# Editing a nanobody against a T9SS type A sorting domain

Our target is a T9SS type A sorting domain-containing protein from the Bacteroidota/Chlorobiota group.

Target sequence: MRICCGQNPSPLSIYPNPADDAITVRGMEPGTVYHVVDILGQVVRTLLPDTPELKFSLMDLPPGVYTLVSPQHRTQFIRR

Starting nanobody, numbered sequentially along the chain: EVQLVESGGGLVQAGGSLRLSCVASGIISSISPIAWYRQPPGNERDWVATITDESLVRADSVKGRFTVSRDNAKNTLYLQMNSLEPEDTATYYCWDLRRQIWGQGTLVTVSS

Backbone model:
Amino acid sequence: MRICCGQNPSPLSIYPNPADDAITVRGMEPGTVYHVVDILGQVVRTLLPDTPELKFSLMDLPPGVYTLVSPQHRTQFIRR
Amino acid sequence: EVQLVESGGGLVQAGGSLRLSCVASGIISSISPIAWYRQPPGNERDWVATITDESLVRADSVKGRFTVSRDNAKNTLYLQMNSLEPEDTATYYCWDLRRQIWGQGTLVTVSS
Repeated sequence: MRICCGQNPSPLSIYPNPADDAITVRGMEPGTVYHVVDILGQVVRTLLPDTPELKFSLMDLPPGVYTLVSPQHRTQFIRR
Repeated sequence: EVQLVESGGGLVQAGGSLRLSCVASGIISSISPIAWYRQPPGNERDWVATITDESLVRADSVKGRFTVSRDNAKNTLYLQMNSLEPEDTATYYCWDLRRQIWGQGTLVTVSS
């Protein structure tokens, strides 16, 4: 069983990936700040979710690789 | 290889001010985002502020009272805390967003 391996806190679930206009993130910790950073290390978004799930627009971001970061979570996604 | 060291914590009366420092070995360069977090006794770490080359973002609870500045010549970030309240009592930490490294923390105690 996957749970028996000590992986209770799931990684963030991000979809679609690659993404076009928008992205949905699940498994966020409510009340925790998340930052989206580009490959140069610039913070392009700051997210303060009220719920474990958040959808946000990517329309103002250029195509590329981005990382969603908090002290507990780090995951990459691709904006097409 | 990369280290963050916080300093400047101590005991201060409510309404007072304190300036914390975060010294980094080469990672406070213009492209490395750094954040301040704080952990009140018995609680989880809360975000305080993030500074990049281009912007400063602060939690609503500290906006107007706390600010962040950078001295690149010394690889040092400063957290200026004014109008301190007992609820600001916490251990304050720097965190490098890209490298995900923490400093050891510096304790701030605000007495009423």

Every structure and every verdict on binding here is computed, and none is measured.

## P33A and Q100P

We begin with binder P33, in CDR1, which rests against target G41 and V43, and binder Q100, in CDR3, which hydrogen-bonds to target R74. Predicted affinity falls, and no reliable pose emerges. Alanine offers less surface and proline cannot replace glutamine's side-chain hydrogen bond, so either edit could be responsible. The starting design remains the current lead.

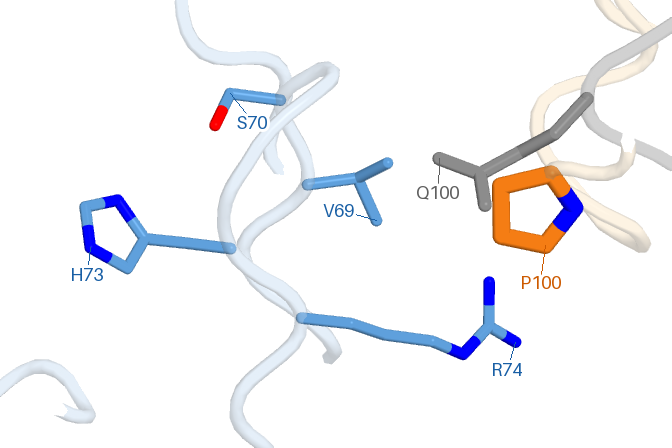
Q100P near target S70 and R74, with the old side chain gray, the new one orange and target residues blue. Each close-up shows one of several predicted models, with close polar atoms joined by dashes; the description keeps to bonds found in a majority of the models.

## V57S and L97S

Binder V57, in CDR2, grazes target T46, while L97, in CDR3, leans on target H35. With serine at both, the mutant is far inferior by the score, and its placement is uncertain. Giving up two hydrophobic side chains probably leaves too little surface to bury.

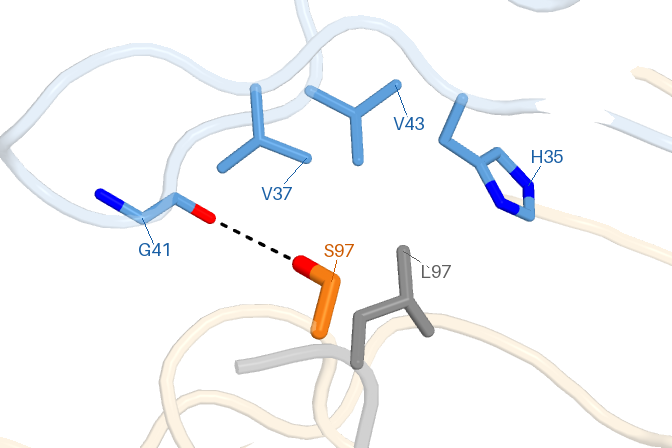
L97S beside target H35, V37 and V43.

## P33E and T52I

Target V43 touches both of these binder residues: P33, which also meets target G41, and T52 in CDR2. Predicted affinity falls sharply, with no trustworthy pose. Glutamate may dislike this nonpolar spot, or isoleucine may crowd it.

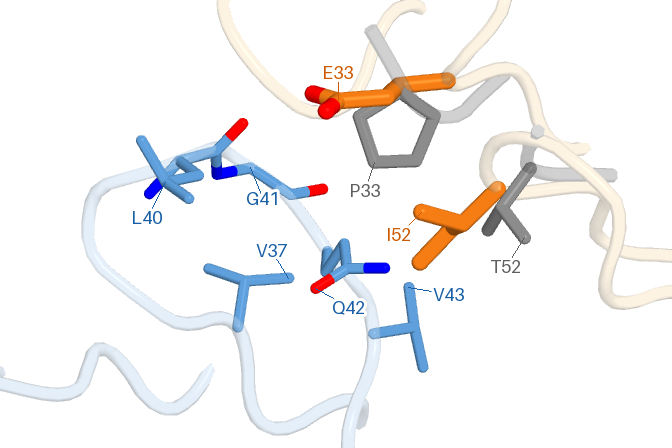
T52I and P33E overlaid on the lead's pose, near target G41, Q42 and V43.

## V57A and Q100K

Now we trim binder V57, with its light touch on target T46, and replace Q100, the partner of target R74. By the score, this mutant is much inferior. We have no dependable pose to inspect, but lysine would bring a positive charge toward an arginine, so repulsion is plausible.

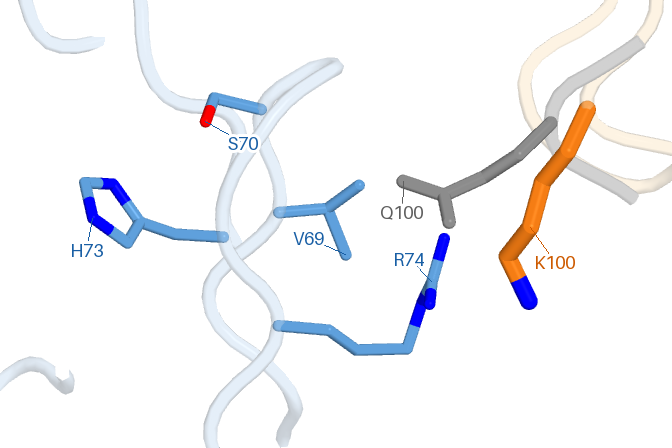
Q100K near target S70, H73 and R74.

## T52L and L97K

Binder T52 lies against target V43, and L97 against target H35. Leucine and lysine here bring a large fall in predicted affinity, and the complex cannot be placed with confidence. Burying a charge at 97 could be costly, as could extra bulk at 52.

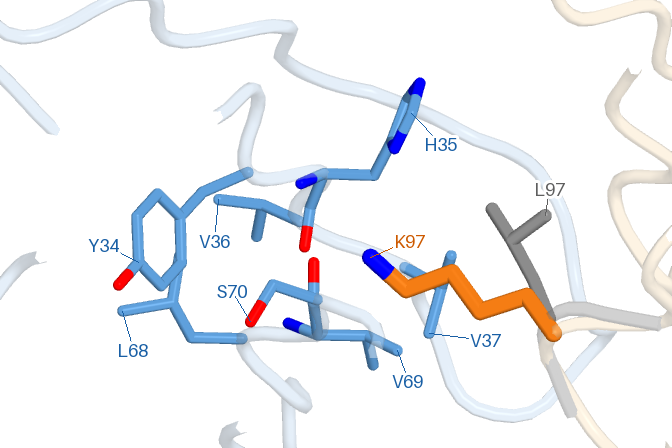
L97K overlaid on the lead's pose, near target H35, V37 and V69.

## I31A and P33I

Both edits are in CDR1, where I31 only brushes target G41 and P33 covers target G41 and V43. Predicted affinity holds about level, so we keep the current lead. A31 makes no lasting contact, I33 adds target V37 to proline's partners, and binder L97 picks up target V69. Position 33 seems to tolerate another hydrophobic side chain.

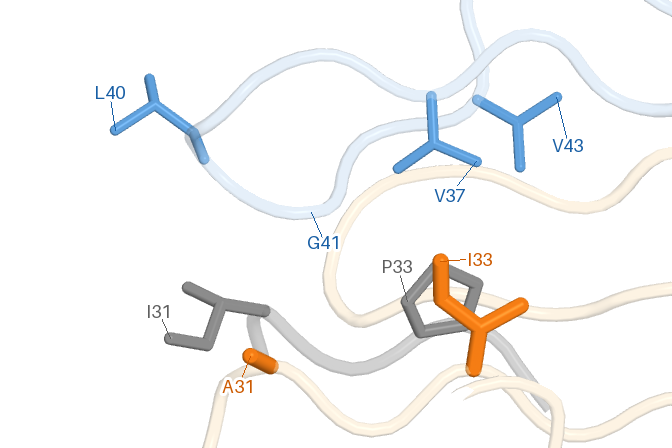
P33I and I31A beside target V37, G41 and V43.

## E54D and R98Y

Binder E54, in CDR2, skims target Q42, and R98, in CDR3, hardly reaches target L40 and G41. The mutant is on a par with the current lead by the score, and we set it aside.

D54 hydrogen-bonds to target Q42. Y98 bonds to the backbone of target G41 and, through its own backbone, to target R74. Elsewhere contacts come and go, with binder P33 leaving target V43 and L97 trading target H35 for V69. Gains and losses may simply cancel.

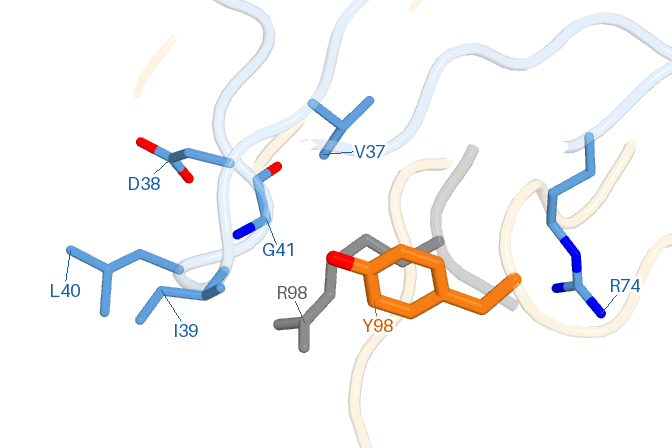
R98Y near target V37, G41 and R74.

## T50N and R98L

In CDR2, T50 sits against target H35 and hydrogen-bonds to it, while R98 has only its faint contact with target L40 and G41. Predicted affinity rises steeply. This mutant becomes the current lead, and both edits carry forward.

L98 settles onto target V37 and T67, and its backbone bonds to target R74. N50 only grazes target H35 and V43, but the binder's framework Y37 now hydrogen-bonds to H35. Binder P33 gains target V37, and D53 gains target Q42. A leucine covering nonpolar surface is an attractive explanation, though we cannot separate it from the edit at 50.

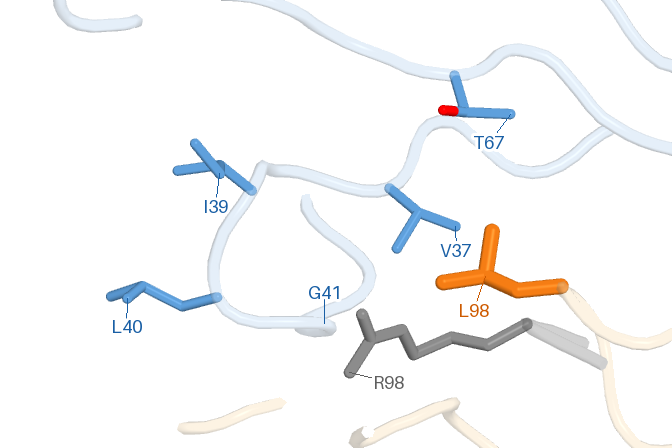
R98L near target V37, G41 and T67.

## D53Y and L98F

Binder D53, in CDR2, contacts target Q42, and L98 covers target V37 and T67. Two aromatic rings leave the mutant far inferior by the score. Y53 keeps Q42 and adds a backbone hydrogen bond with target V43. F98 retains the bond to target R74 but loses both of leucine's packing partners, and binder Q100 loses a bond to the backbone of target S70. Perhaps the flat ring fits poorly where leucine sat.

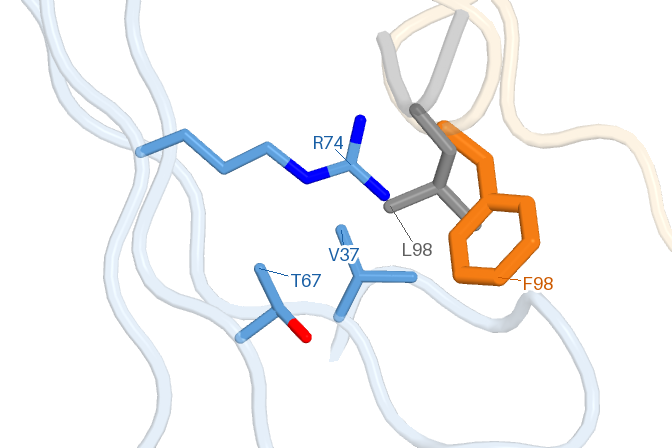
L98F beside target V37, T67 and R74.

## T52S and L98V

Here each side chain shrinks by one carbon: binder T52, against target V43, and L98, against target V37 and T67. Predicted affinity falls. S52 only skims the target from V43 to T46, while V98 brushes target V37 and G41 and lacks the backbone bond to R74. Valine may be too short to hold this part of CDR3 in place.

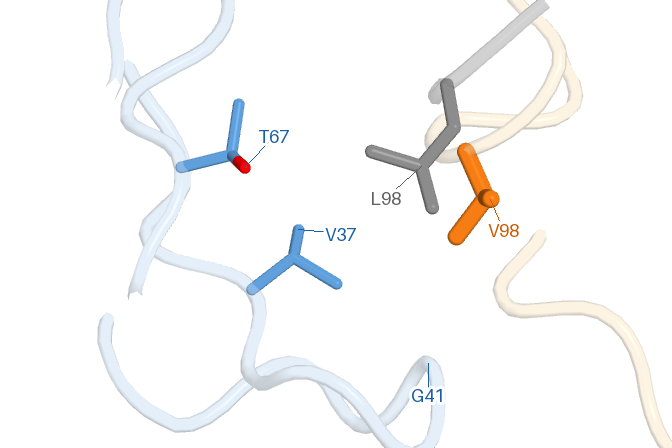
L98V near target V37, G41 and T67.

## N50V and W95F

Binder N50 has only a slight hold on target H35 and V43, whereas W95, in CDR3, spreads across target V69, S70 and P71. The mutant is superior by the score, and we take it as the current lead.

V50 now presses against target H35, F95 keeps only target P71, and binder Y37 gives up its hydrogen bond to H35. So a design can improve while shedding contacts. Valine may suit the histidine's ring, or the smaller aromatic may sit more comfortably.

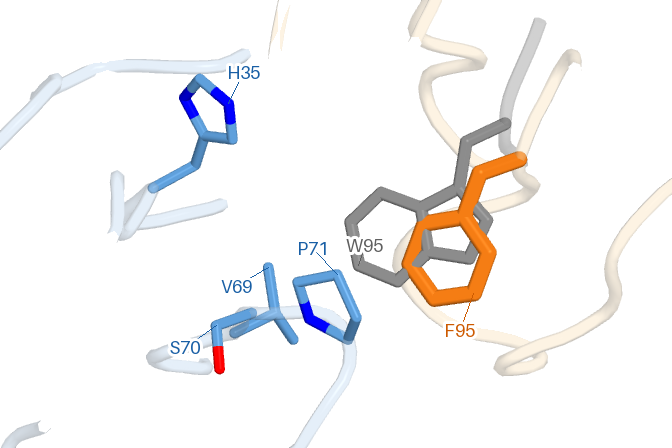
W95F beside target V69, S70 and P71.

## V57P and L98H

In the current lead, binder V57 rests on target T46, and L98 on target V37 and T67. We see a steep fall in predicted affinity. Yet P57 and H98 keep the same partners, including the backbone bond from 98 to target R74, so the contacts do not explain it. Proline might strain the backbone, or histidine might be too polar for this patch.

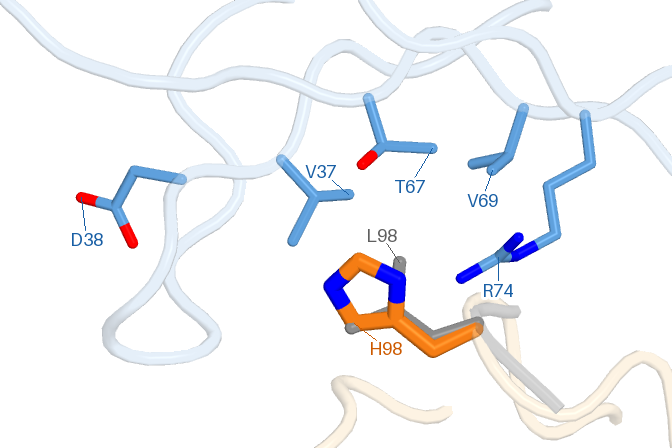
L98H near target V37, T67 and R74.

## T52S and E54S

Back in CDR2, T52 touches target V43 and E54 just reaches target Q42. With two serines, predicted affinity rises, and this becomes the current lead.

S52 hydrogen-bonds to target Q42 and to the backbone of target V43. S54 bonds to Q42 through both side chain and backbone, and binder V50 gains target V43. Small hydroxyl side chains probably let the loop approach this strand closely. Notice that T52S also appeared in an inferior mutant, alongside L98V, so its value may depend on its company.

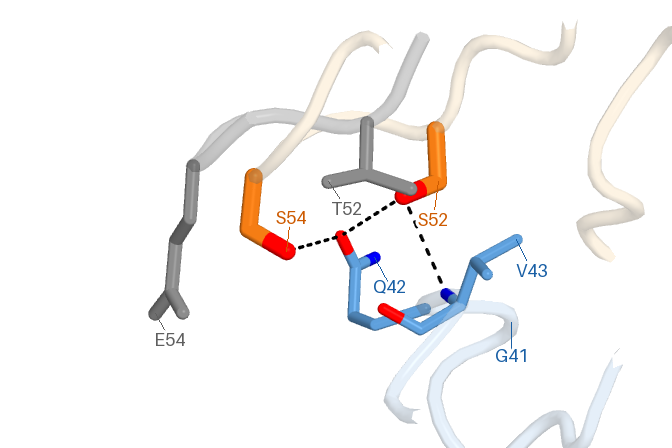
T52S and E54S beside target G41, Q42 and V43.

## F95W and L97I

Binder F95 sits on target P71, and L97 now spans target H35 and V69. Restoring tryptophan and moving leucine's branch gives a mutant that is inferior by the score. W95 regains target V69 and S70, and I97 keeps leucine's partners, but binder Q100 loses its bond to the S70 backbone. Either edit might nudge CDR3 out of position.

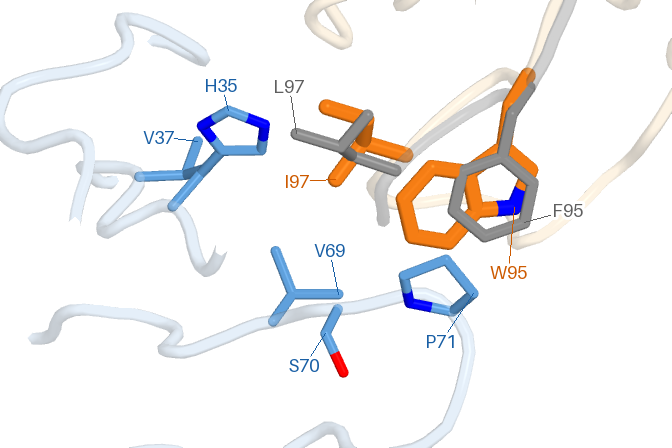
L97I and F95W near target H35, V69 and P71.

## F95A and L97W

This pair moves the bulk along CDR3, taking the ring from F95, over target P71, and putting one at 97, where leucine meets target H35 and V69. Predicted affinity falls a long way, and no convincing pose is found. Alanine probably leaves P71 less well covered, and tryptophan may be too large for leucine's place.

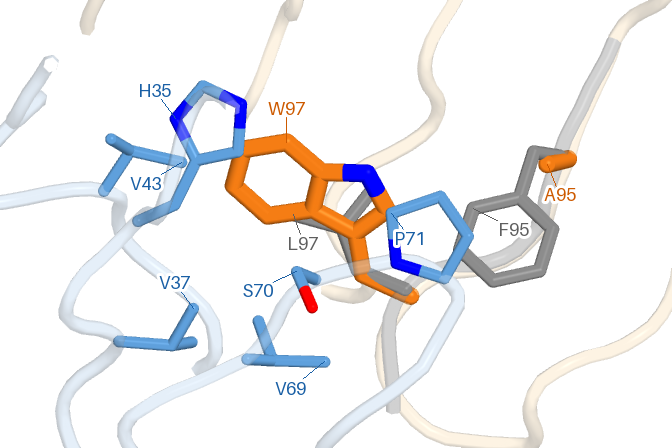
L97W and F95A overlaid on the lead's pose, near target H35, V69 and P71.

## L98W and R99Y

Binder L98 covers target V37 and T67, and its neighbor R99 lightly touches target R74. The score puts this mutant as far inferior to the current lead. W98 keeps V37 and the backbone bond to R74 but misses T67. Y99 finds no steady partner, and binder P33 slips off target V43. As with phenylalanine, a large ring at 98 may fit less snugly than leucine.

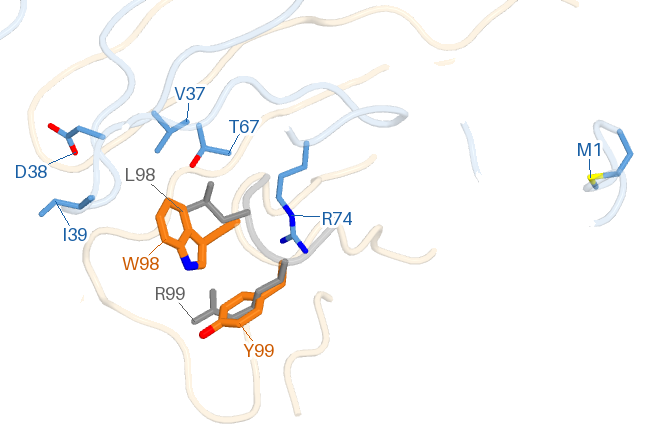
L98W and R99Y near target V37, T67 and R74.

## F95K and L98F

Both CDR3 residues make nonpolar contacts, F95 with target P71 and L98 with target V37 and T67. The fall in predicted affinity is large, and the binder's position is unresolved. An earlier mutant with F98 still had a defined pose, so we might suspect lysine replacing the ring over P71, although the backgrounds differ.

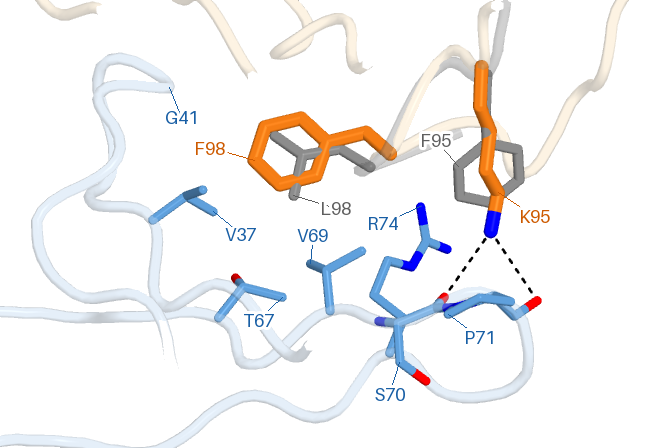
L98F and F95K near target V37, T67 and P71.

## R99L and Q100L

Binder R99 brushes target R74, while Q100 lies against R74 and hydrogen-bonds to the backbone of target S70. Two leucines make the mutant much inferior by the score. L99 has no stable contact, and L100 only grazes target V69, S70 and R74. Further off, binder L98 loses target T67 and S52 loses its bond to target Q42. Glutamine's amide may help anchor the loop in a way leucine cannot.

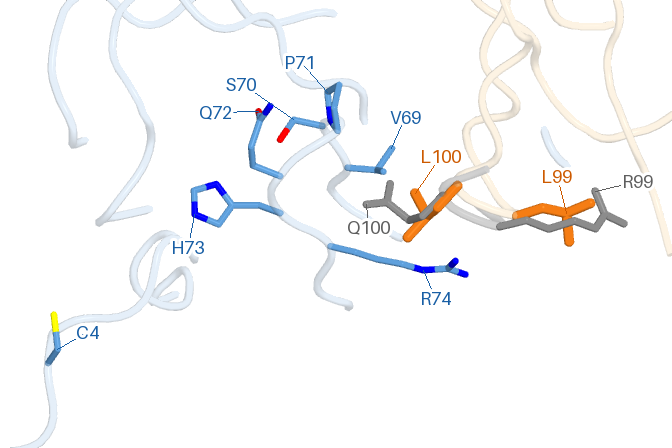
Q100L and R99L near target S70, H73 and R74.

## What this target wants

The best design overall is the lead that emerges from T52S and E54S. Relative to the start, it carries T50V, T52S, E54S, W95F and R98L. It is far superior by the score, and its interface is predicted with confidence.

Final sequence: EVQLVESGGGLVQAGGSLRLSCVASGIISSISPIAWYRQPPGNERDWVAVISDSSLVRADSVKGRFTVSRDNAKNTLYLQMNSLEPEDTATYYCFDLLRQIWGQGTLVTVSS

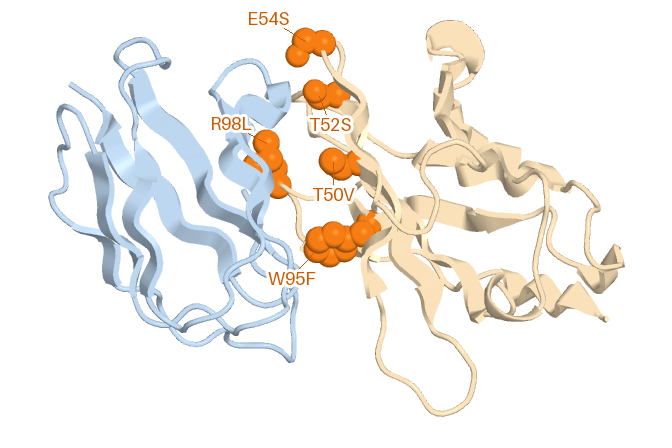
The final complex, with the target pale blue, the binder pale orange and side chains that differ from the start as orange spheres.

Every mutant combines two edits, so our preferences for single positions are inferences. The predictions favor a hydrophobic core of moderately sized side chains. Binder L98 covers target V37 and T67, L97 covers H35 and V69, V50 meets H35 and V43, and P33 meets V37, G41 and V43. Binder F95 joins the framework's Y37 and W102 around target P71, while framework W47 contacts target V33, H35 and T46.

Around that core, the predictions favor neutral hydrogen-bonding groups: serines at binder 52 and 54 for target Q42, and glutamine at 100 for target S70 and R74.

They argue against charges at binder 33, 95 and 97, a large ring or a shorter side chain in place of L97 or L98, bulky hydrophobic residues at 52, and giving up V57 or Q100. What they favor is a close fit, with medium hydrophobic side chains on the target's nonpolar surface and small polar ones at its edge.